# Tuning an antibody against a Vibrio DUF494 protein

Our target is a DUF494 family protein from Vibrio, or possibly one domain of it. The site we are looking at is mostly helical, with many charged side chains and a few hydrophobic ones.

Target sequence: MMYAELIDMDDFMLVMTRLGITTDERRDFEYVTSRIEQWLNEASEKDSREFWQTIDDIEEDGILLPDVENIILWSRKLPMAS

Our binder is an antibody Fv, with each chain numbered sequentially.

Starting heavy and light sequences: VH: QVQLQESGPGLVKPSETLSLTCTVSGGSISSEGRLWGWIRQPPGKGLEWIGSISHSGSTYYNPSLKSRVTISVDTSKNQFSLKMNSMTAADTAVYYCARAYLYYLPLSGRYELSHFRYWGQGTLVTVSS VL: QSALTQPPSVSGAPGQRVAISCTGSSASISEDNDVHWYQQLPRTAPKLLIYGDSHRPSGVPDRFSGSQSGTSASLVITGLQPEDEADYFCQSFDTSLKAAVFGTGTKVTVL

A model of the two together, with the target as the first chain:
Amino acid sequence: MMYAELIDMDDFMLVMTRLGITTDERRDFEYVTSRIEQWLNEASEKDSREFWQTIDDIEEDGILLPDVENIILWSRKLPMAS
Amino acid sequence: QVQLQESGPGLVKPSETLSLTCTVSGGSISSEGRLWGWIRQPPGKGLEWIGSISHSGSTYYNPSLKSRVTISVDTSKNQFSLKMNSMTAADTAVYYCARAYLYYLPLSGRYELSHFRYWGQGTLVTVSS
Amino acid sequence: QSALTQPPSVSGAPGQRVAISCTGSSASISEDNDVHWYQQLPRTAPKLLIYGDSHRPSGVPDRFSGSQSGTSASLVITGLQPEDEADYFCQSFDTSLKAAVFGTGTKVTVL
């Protein structure tokens, strides 16, 4: 890999849309994390794995801006929050 | 880029304890959603997962080896370690450390160890008198 | 059995297609389990080749592809090249054992 891509909120929202996670164009932390949590709780195991694999790829291949990084960190802690 | 390097003795006497350390560089061992694992490969044979550990100290062991394996993590040194008791000639193998992913699957309420993305170069451990 | 079953060897001429099967049980390979593939060149560590049944990490050529059906998975190499001569292992998570399990390994020989 010759270089890393910057991953901003617009990039992240596009990825979420491709996974089928709709956010009604809202970008605030609380709304986006609640939508991810809601979607994951309803997702098949196959779709859940695809979500995590997509997140893994973003983290491996990109440089995350702080707002995206915070959403991802929160999402990885979901089991601990319940 | 995450890099892993095994260190430890290459020769162990029968009945003694193997002690190996994996040093992680280019990334933090404290990353969420990661497991740090040990895998071995006897010469000319296949791969066997030994166990894995999270940065918080949660351990996952191969049931066939669990009684004699301890994996630990030292986040301050960015390292994790393997101890394996009661070594025999059958334990002669190349030992790899590797980083895997841990997925939470809410529908079934379970965790799943996924793939190993980064591997150390491996270290041969010979059990011989 | 804690291992996934693979053929011991397959071979092909340069430019040909080879396929490697990986067979498990309903606990180790199913539509709800992912299969991952590793390439191991002689005297080197395994390298991740395919994950999540069919995804390629950055840097893996598109002539490598993976698929999964029933209790089996398959790695296909098209346009076989001399540098593809290696051992290939599949891996999954066995939900009954709660353990990562690897395949028995397949040596690919380029004729």

Nothing here is measured: the structures are computed, and each effect on binding is a prediction drawn from them. Every trial is compared with the parent sequence, the best design up to that point. Binder residues are marked heavy or light, and the others belong to the target.

## Heavy Y104W

In complex with the target, the heavy Y104W variant is predicted to lose affinity. The parent's tyrosine, in CDR-H3, rests against P79 and makes a backbone hydrogen bond with W52. The variant cannot be placed reliably, so we cannot see what the larger ring disturbs. We keep the parent.

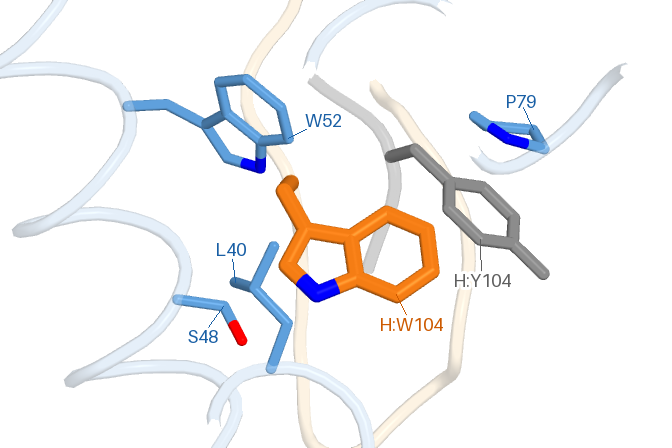
Heavy Y104W is overlaid on the parent's pose near W52 and P79, with the old side chain gray, the new one orange and target residues blue. Each close-up shows one of several predicted models, with close polar atoms joined by dashes; some don't hold up in repeat predictions, and the text doesn't count them.

## Heavy R117E

The substitution is heavy R117E, and the predicted hold on the target is looser. This CDR-H3 arginine forms a salt bridge with D57 and leans on E60. The variant's pose is uncertain, but a glutamate would plausibly be repelled by both acids. Arginine stays.

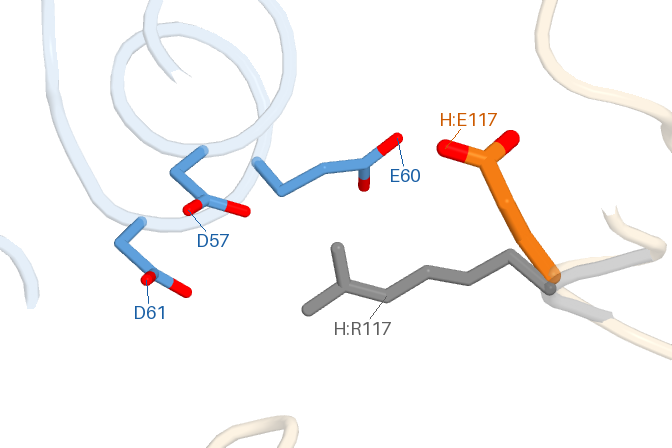
Heavy R117E is overlaid on the parent's pose beside D57, E60 and D61.

## Heavy L107K

Heavy L107K is worth a look, because it improves predicted binding. In CDR-H3, the leucine only grazes A43, S44 and E45, whereas lysine settles against A43. A positive charge may suit this acidic neighborhood, although no salt bridge appears. We carry the lysine forward.

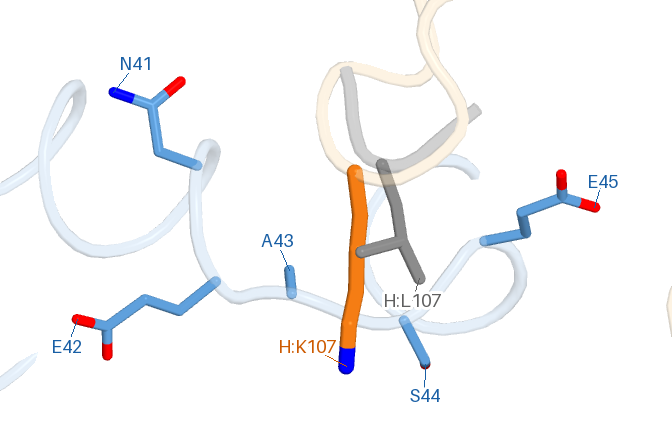
Heavy L107K is shown beside target residues N41 through E45.

## Heavy Y101G

Carrying heavy Y101G, the binder is expected to bind far worse than the parent. This CDR-H3 tyrosine lies against D56 and hydrogen-bonds to E60. Glycine can do neither and may also loosen the loop. No dependable pose emerges, and we discard the variant.

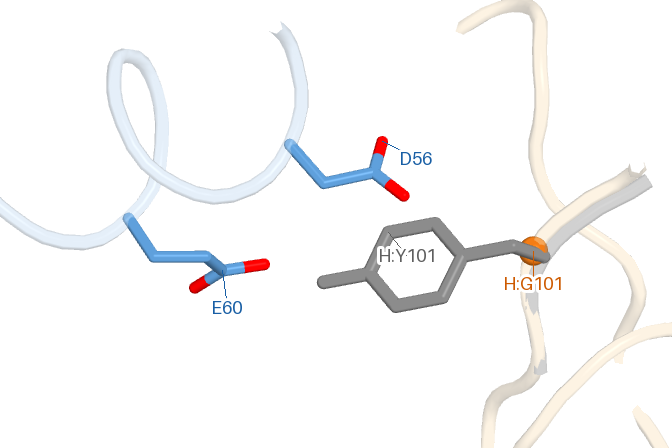
Heavy Y101G is overlaid on the parent's pose near D56 and E60.

## Heavy Y103F and R110D

Together, heavy Y103F and R110D are predicted to reduce affinity. In CDR-H3, heavy Y103 contacts R49, W52 and Q53 and hydrogen-bonds to D56, while heavy R110 pairs with E45. Phenylalanine lacks the hydroxyl, and aspartate would put acid beside acid. Either could matter, and the resulting pose is uncertain. Neither is kept.

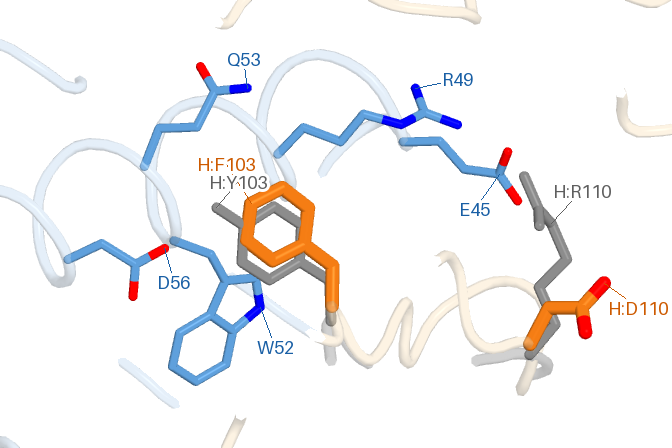
Heavy Y103F and R110D are shown with E45, R49, W52, Q53 and D56.

## Heavy Y104W

Now take heavy Y104W on the parent containing heavy K107: the predicted hold is tighter. Tryptophan keeps the tyrosine's backbone bond to W52 and its contact with P79. Those contacts don't explain why the earlier result reverses, but the backgrounds differ only at heavy 107, so context seems to matter. Tryptophan joins the parent.

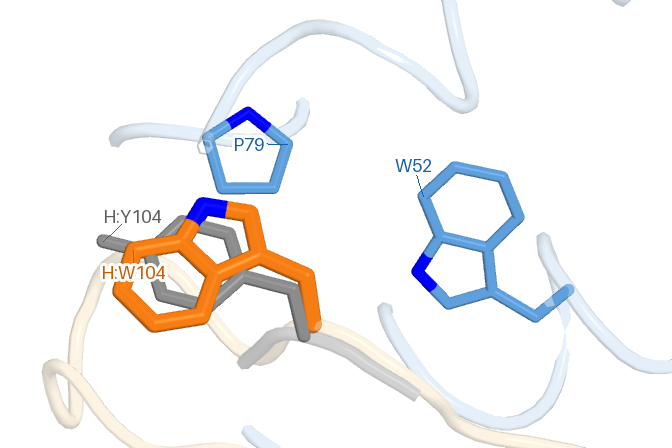
Heavy Y104W is shown with W52 and P79.

## Heavy L105N and light H55V

Heavy L105N with light H55V greatly impairs predicted binding. The CDR-H3 leucine lies against E45 and R49, and the CDR-L2 histidine hydrogen-bonds to E50. Asparagine offers less nonpolar surface, and valine's side chain cannot hydrogen-bond. The complex becomes uncertain, and we cannot divide the blame. We drop both.

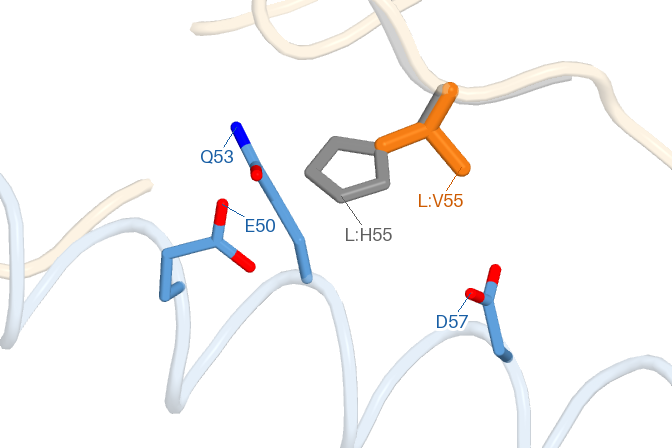
Light H55V is overlaid on the parent's pose near E50, Q53 and D57.

## Heavy L105I and S108G

With heavy L105I and S108G, the binder is expected to bind better than the parent. Isoleucine keeps the leucine's contact with E45 and trades R49 for S48. Glycine gives up the serine's hydrogen bond and only brushes E45. Perhaps the CDR-H3 loop fits more comfortably, though neither substitution can take the credit alone. Both go forward.

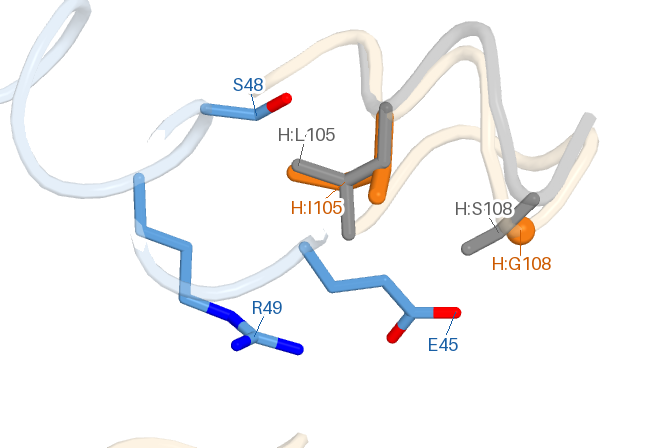
Heavy L105I and S108G are shown with E45, S48 and R49.

## Light N33A and D34W

The light N33A and D34W variant is predicted to lose a great deal of affinity. In CDR-L1, the asparagine scarcely reaches R49, while the aspartate sits against it and hydrogen-bonds to Q53. A bulky ring may crowd this polar spot, but the pose is unreliable and the substitutions come together. The parent stands.

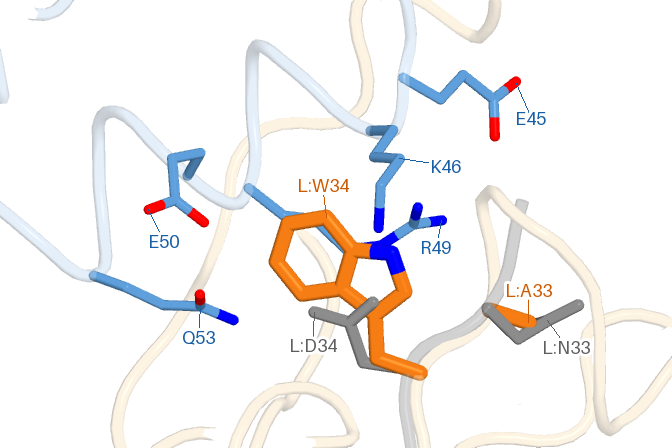
Light N33A and D34W are overlaid on the parent's pose near R49, E50 and Q53.

## Heavy E112Q

For heavy E112Q, the computed hold is looser. The CDR-H3 glutamate forms a salt bridge with R49, which neutral glutamine hardly contacts. R49 finds other partners, including a salt bridge with light D34 and a backbone bond with light E31, but these apparently don't compensate. We retain glutamate.

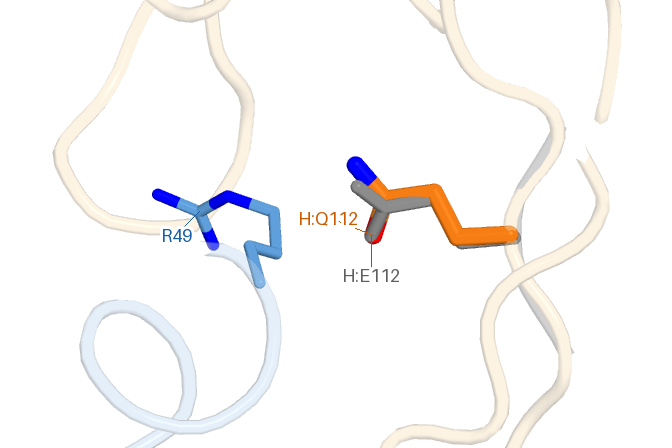
Heavy E112Q is shown beside R49.

## Heavy R110K

Heavy R110K impairs predicted binding. Like arginine, lysine forms a salt bridge with E45 and sits near the like-charged R49. The contacts don't explain the loss, though arginine's broader charged group may fit better. Arginine remains.

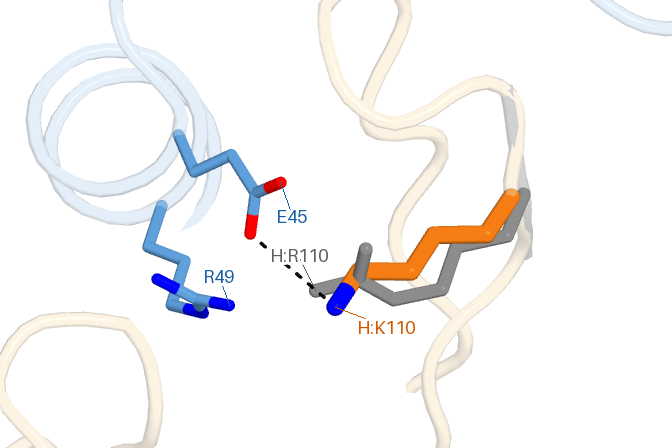
Heavy R110K is shown with E45 and R49.

## Heavy P106T and light Y51N

Carrying heavy P106T and light Y51N, the binder is expected to do far worse than the parent. The CDR-H3 proline touches L40, and the framework tyrosine lies against Q53 and hydrogen-bonds to D57. Threonine may relax the loop, and asparagine may fall short of D57. With no trustworthy pose, both remain guesses. Neither substitution stays.

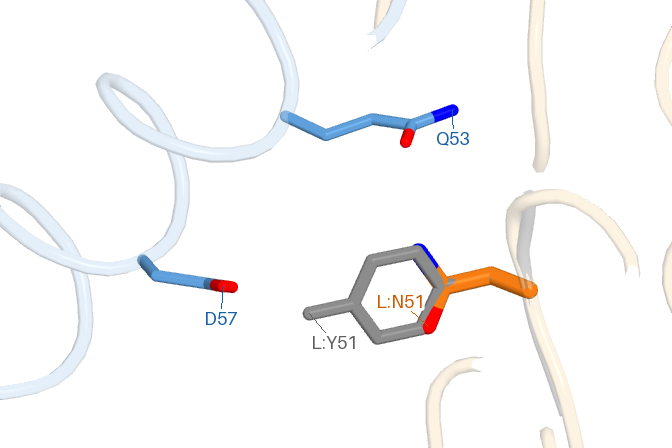
Light Y51N is overlaid on the parent's pose near Q53 and D57.

## Heavy Y101Q and W104H

Heavy Y101Q with W104H is predicted to reduce affinity. Glutamine hydrogen-bonds to D56 but loses the tyrosine's bond to E60. Histidine keeps the backbone bond to W52, and trades P79 for contact with W52, L78 and M80. The light chain also gains bonds to Q53, so new contacts alone are evidently not enough. We keep the parent.

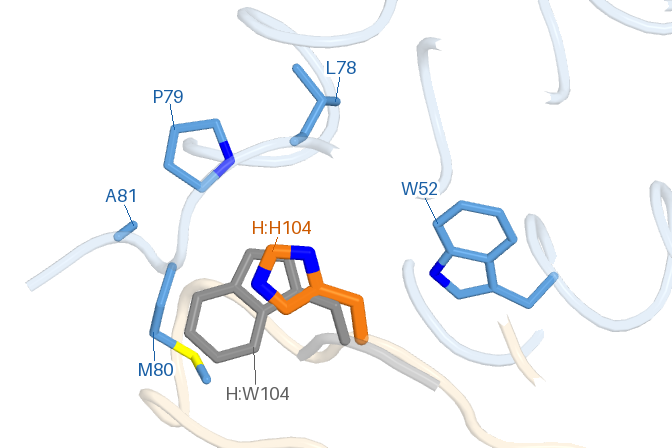
Heavy W104H is shown with W52, L78, P79 and M80.

## Heavy S56T and L113I

The substitutions are heavy S56T, in CDR-H2, and L113I, in CDR-H3, and the predicted hold is tighter. Neither position contacts the target consistently, before or after, so contacts offer no explanation. Both new side chains branch close to the backbone and might steady their loops. We adopt the pair.

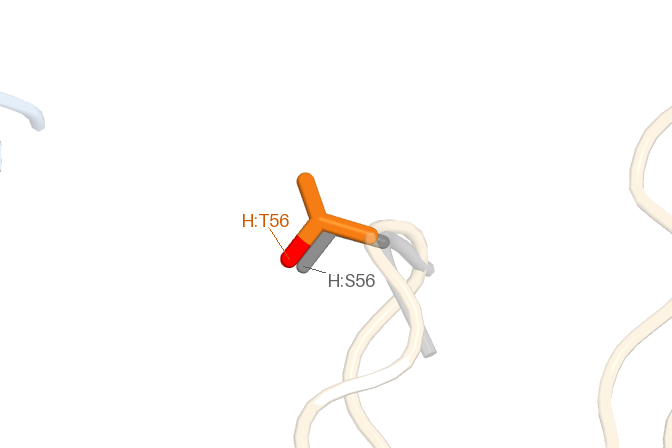
Heavy S56T is shown with no target residue close enough to draw.

## Heavy R99K and P106T

Heavy R99K with P106T sharply impairs predicted binding. The CDR-H3 arginine forms a salt bridge with E60, and the proline now touches L40 and N41. The variant has no reliable pose. Both pairs containing heavy P106T fare badly, which casts suspicion on it without isolating it. We discard both.

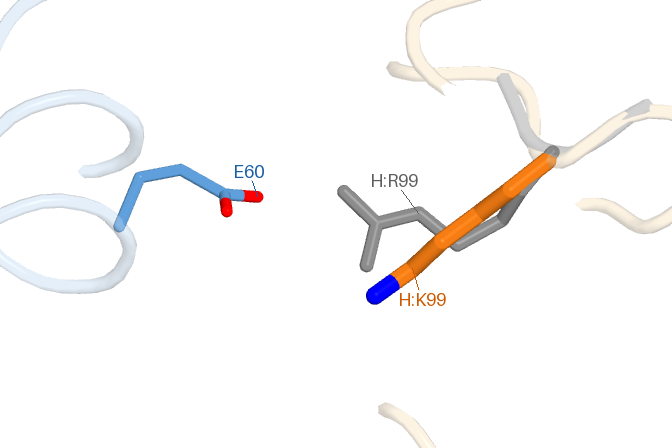
Heavy R99K is overlaid on the parent's pose beside E60.

## Heavy Y101H and E112L

With heavy Y101H and E112L, expected binding is far worse than the parent's. Histidine hydrogen-bonds to D56 and loses the bond to E60. Leucine still touches R49 but cannot form the salt bridge, and light D34 pairs with R49 instead. Both losses echo earlier trials and plausibly add up. The parent stands.

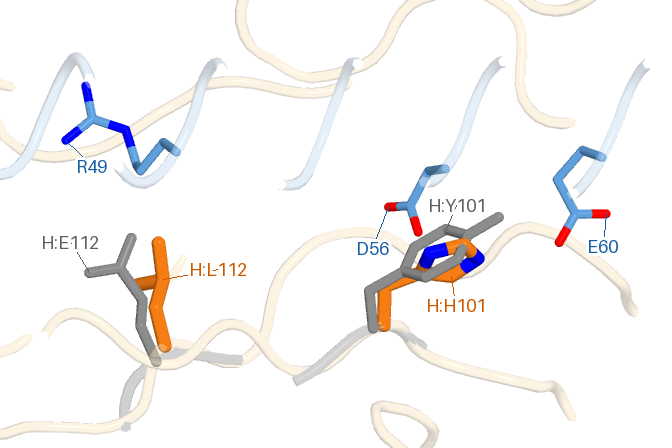
Heavy Y101H and E112L are shown with R49, D56 and E60.

## Heavy I105A

The heavy I105A variant is predicted to lose much of the parent's affinity. Isoleucine nestles against E45 and S48, and alanine is probably too short to fill that space, though its pose is uncertain. We keep isoleucine.

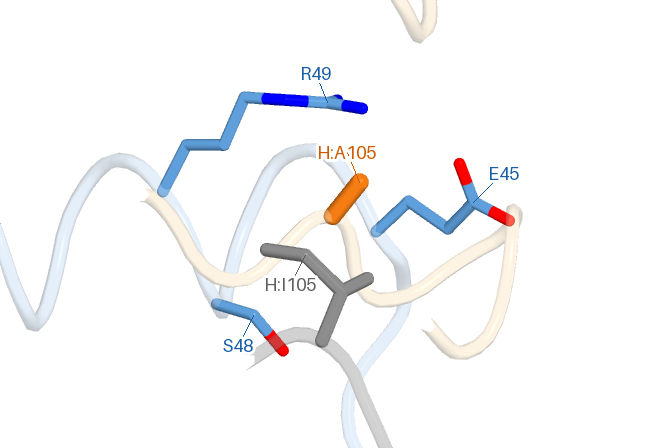
Heavy I105A is overlaid on the parent's pose near E45, S48 and R49.

## What this target wants

Our best design carries heavy S56T, Y104W, L105I, L107K, S108G and L113I, with the light chain unchanged. Its modelled interface is confident, and its predicted binding is far better than at the start.

Final sequences: VH: QVQLQESGPGLVKPSETLSLTCTVSGGSISSEGRLWGWIRQPPGKGLEWIGSISHTGSTYYNPSLKSRVTISVDTSKNQFSLKMNSMTAADTAVYYCARAYLYWIPKGGRYEISHFRYWGQGTLVTVSS VL: QSALTQPPSVSGAPGQRVAISCTGSSASISEDNDVHWYQQLPRTAPKLLIYGDSHRPSGVPDRFSGSQSGTSASLVITGLQPEDEADYFCQSFDTSLKAAVFGTGTKVTVL

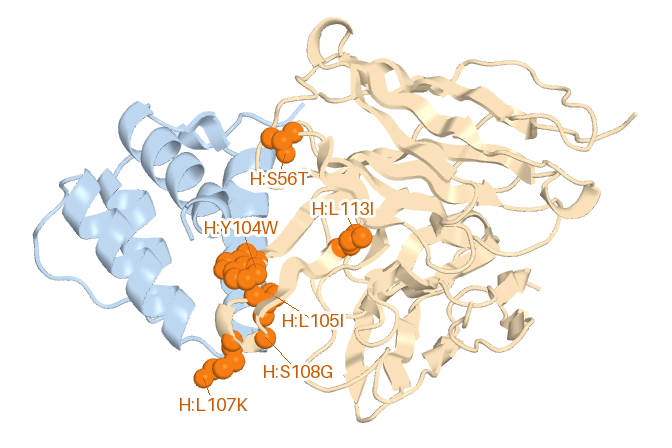
The final complex shows the target in pale blue, the binder in pale orange and the substituted side chains as orange spheres.

The predictions favor an interface led by CDR-H3, with matched charges: arginine at heavy 110 for E45, and glutamate at heavy 112 for R49. E60 draws on heavy R34, R99, Y101 and Y118, and every variant replacing heavy Y101 loses ground.

They also favor a sizeable hydrophobic side chain at heavy 105, lysine at heavy 107 and, alongside that lysine, tryptophan at heavy 104 against P79. Heavy Y103 and P106 and light D34, Y51 and H55 look worth preserving for their hydrogen bonds or close fit, though each is changed only in a pair.

Finally, the predictions argue against putting acids at heavy 110 or 117, neutralizing heavy 112, shrinking heavy 101 or 105, or assuming that lysine can stand in for arginine.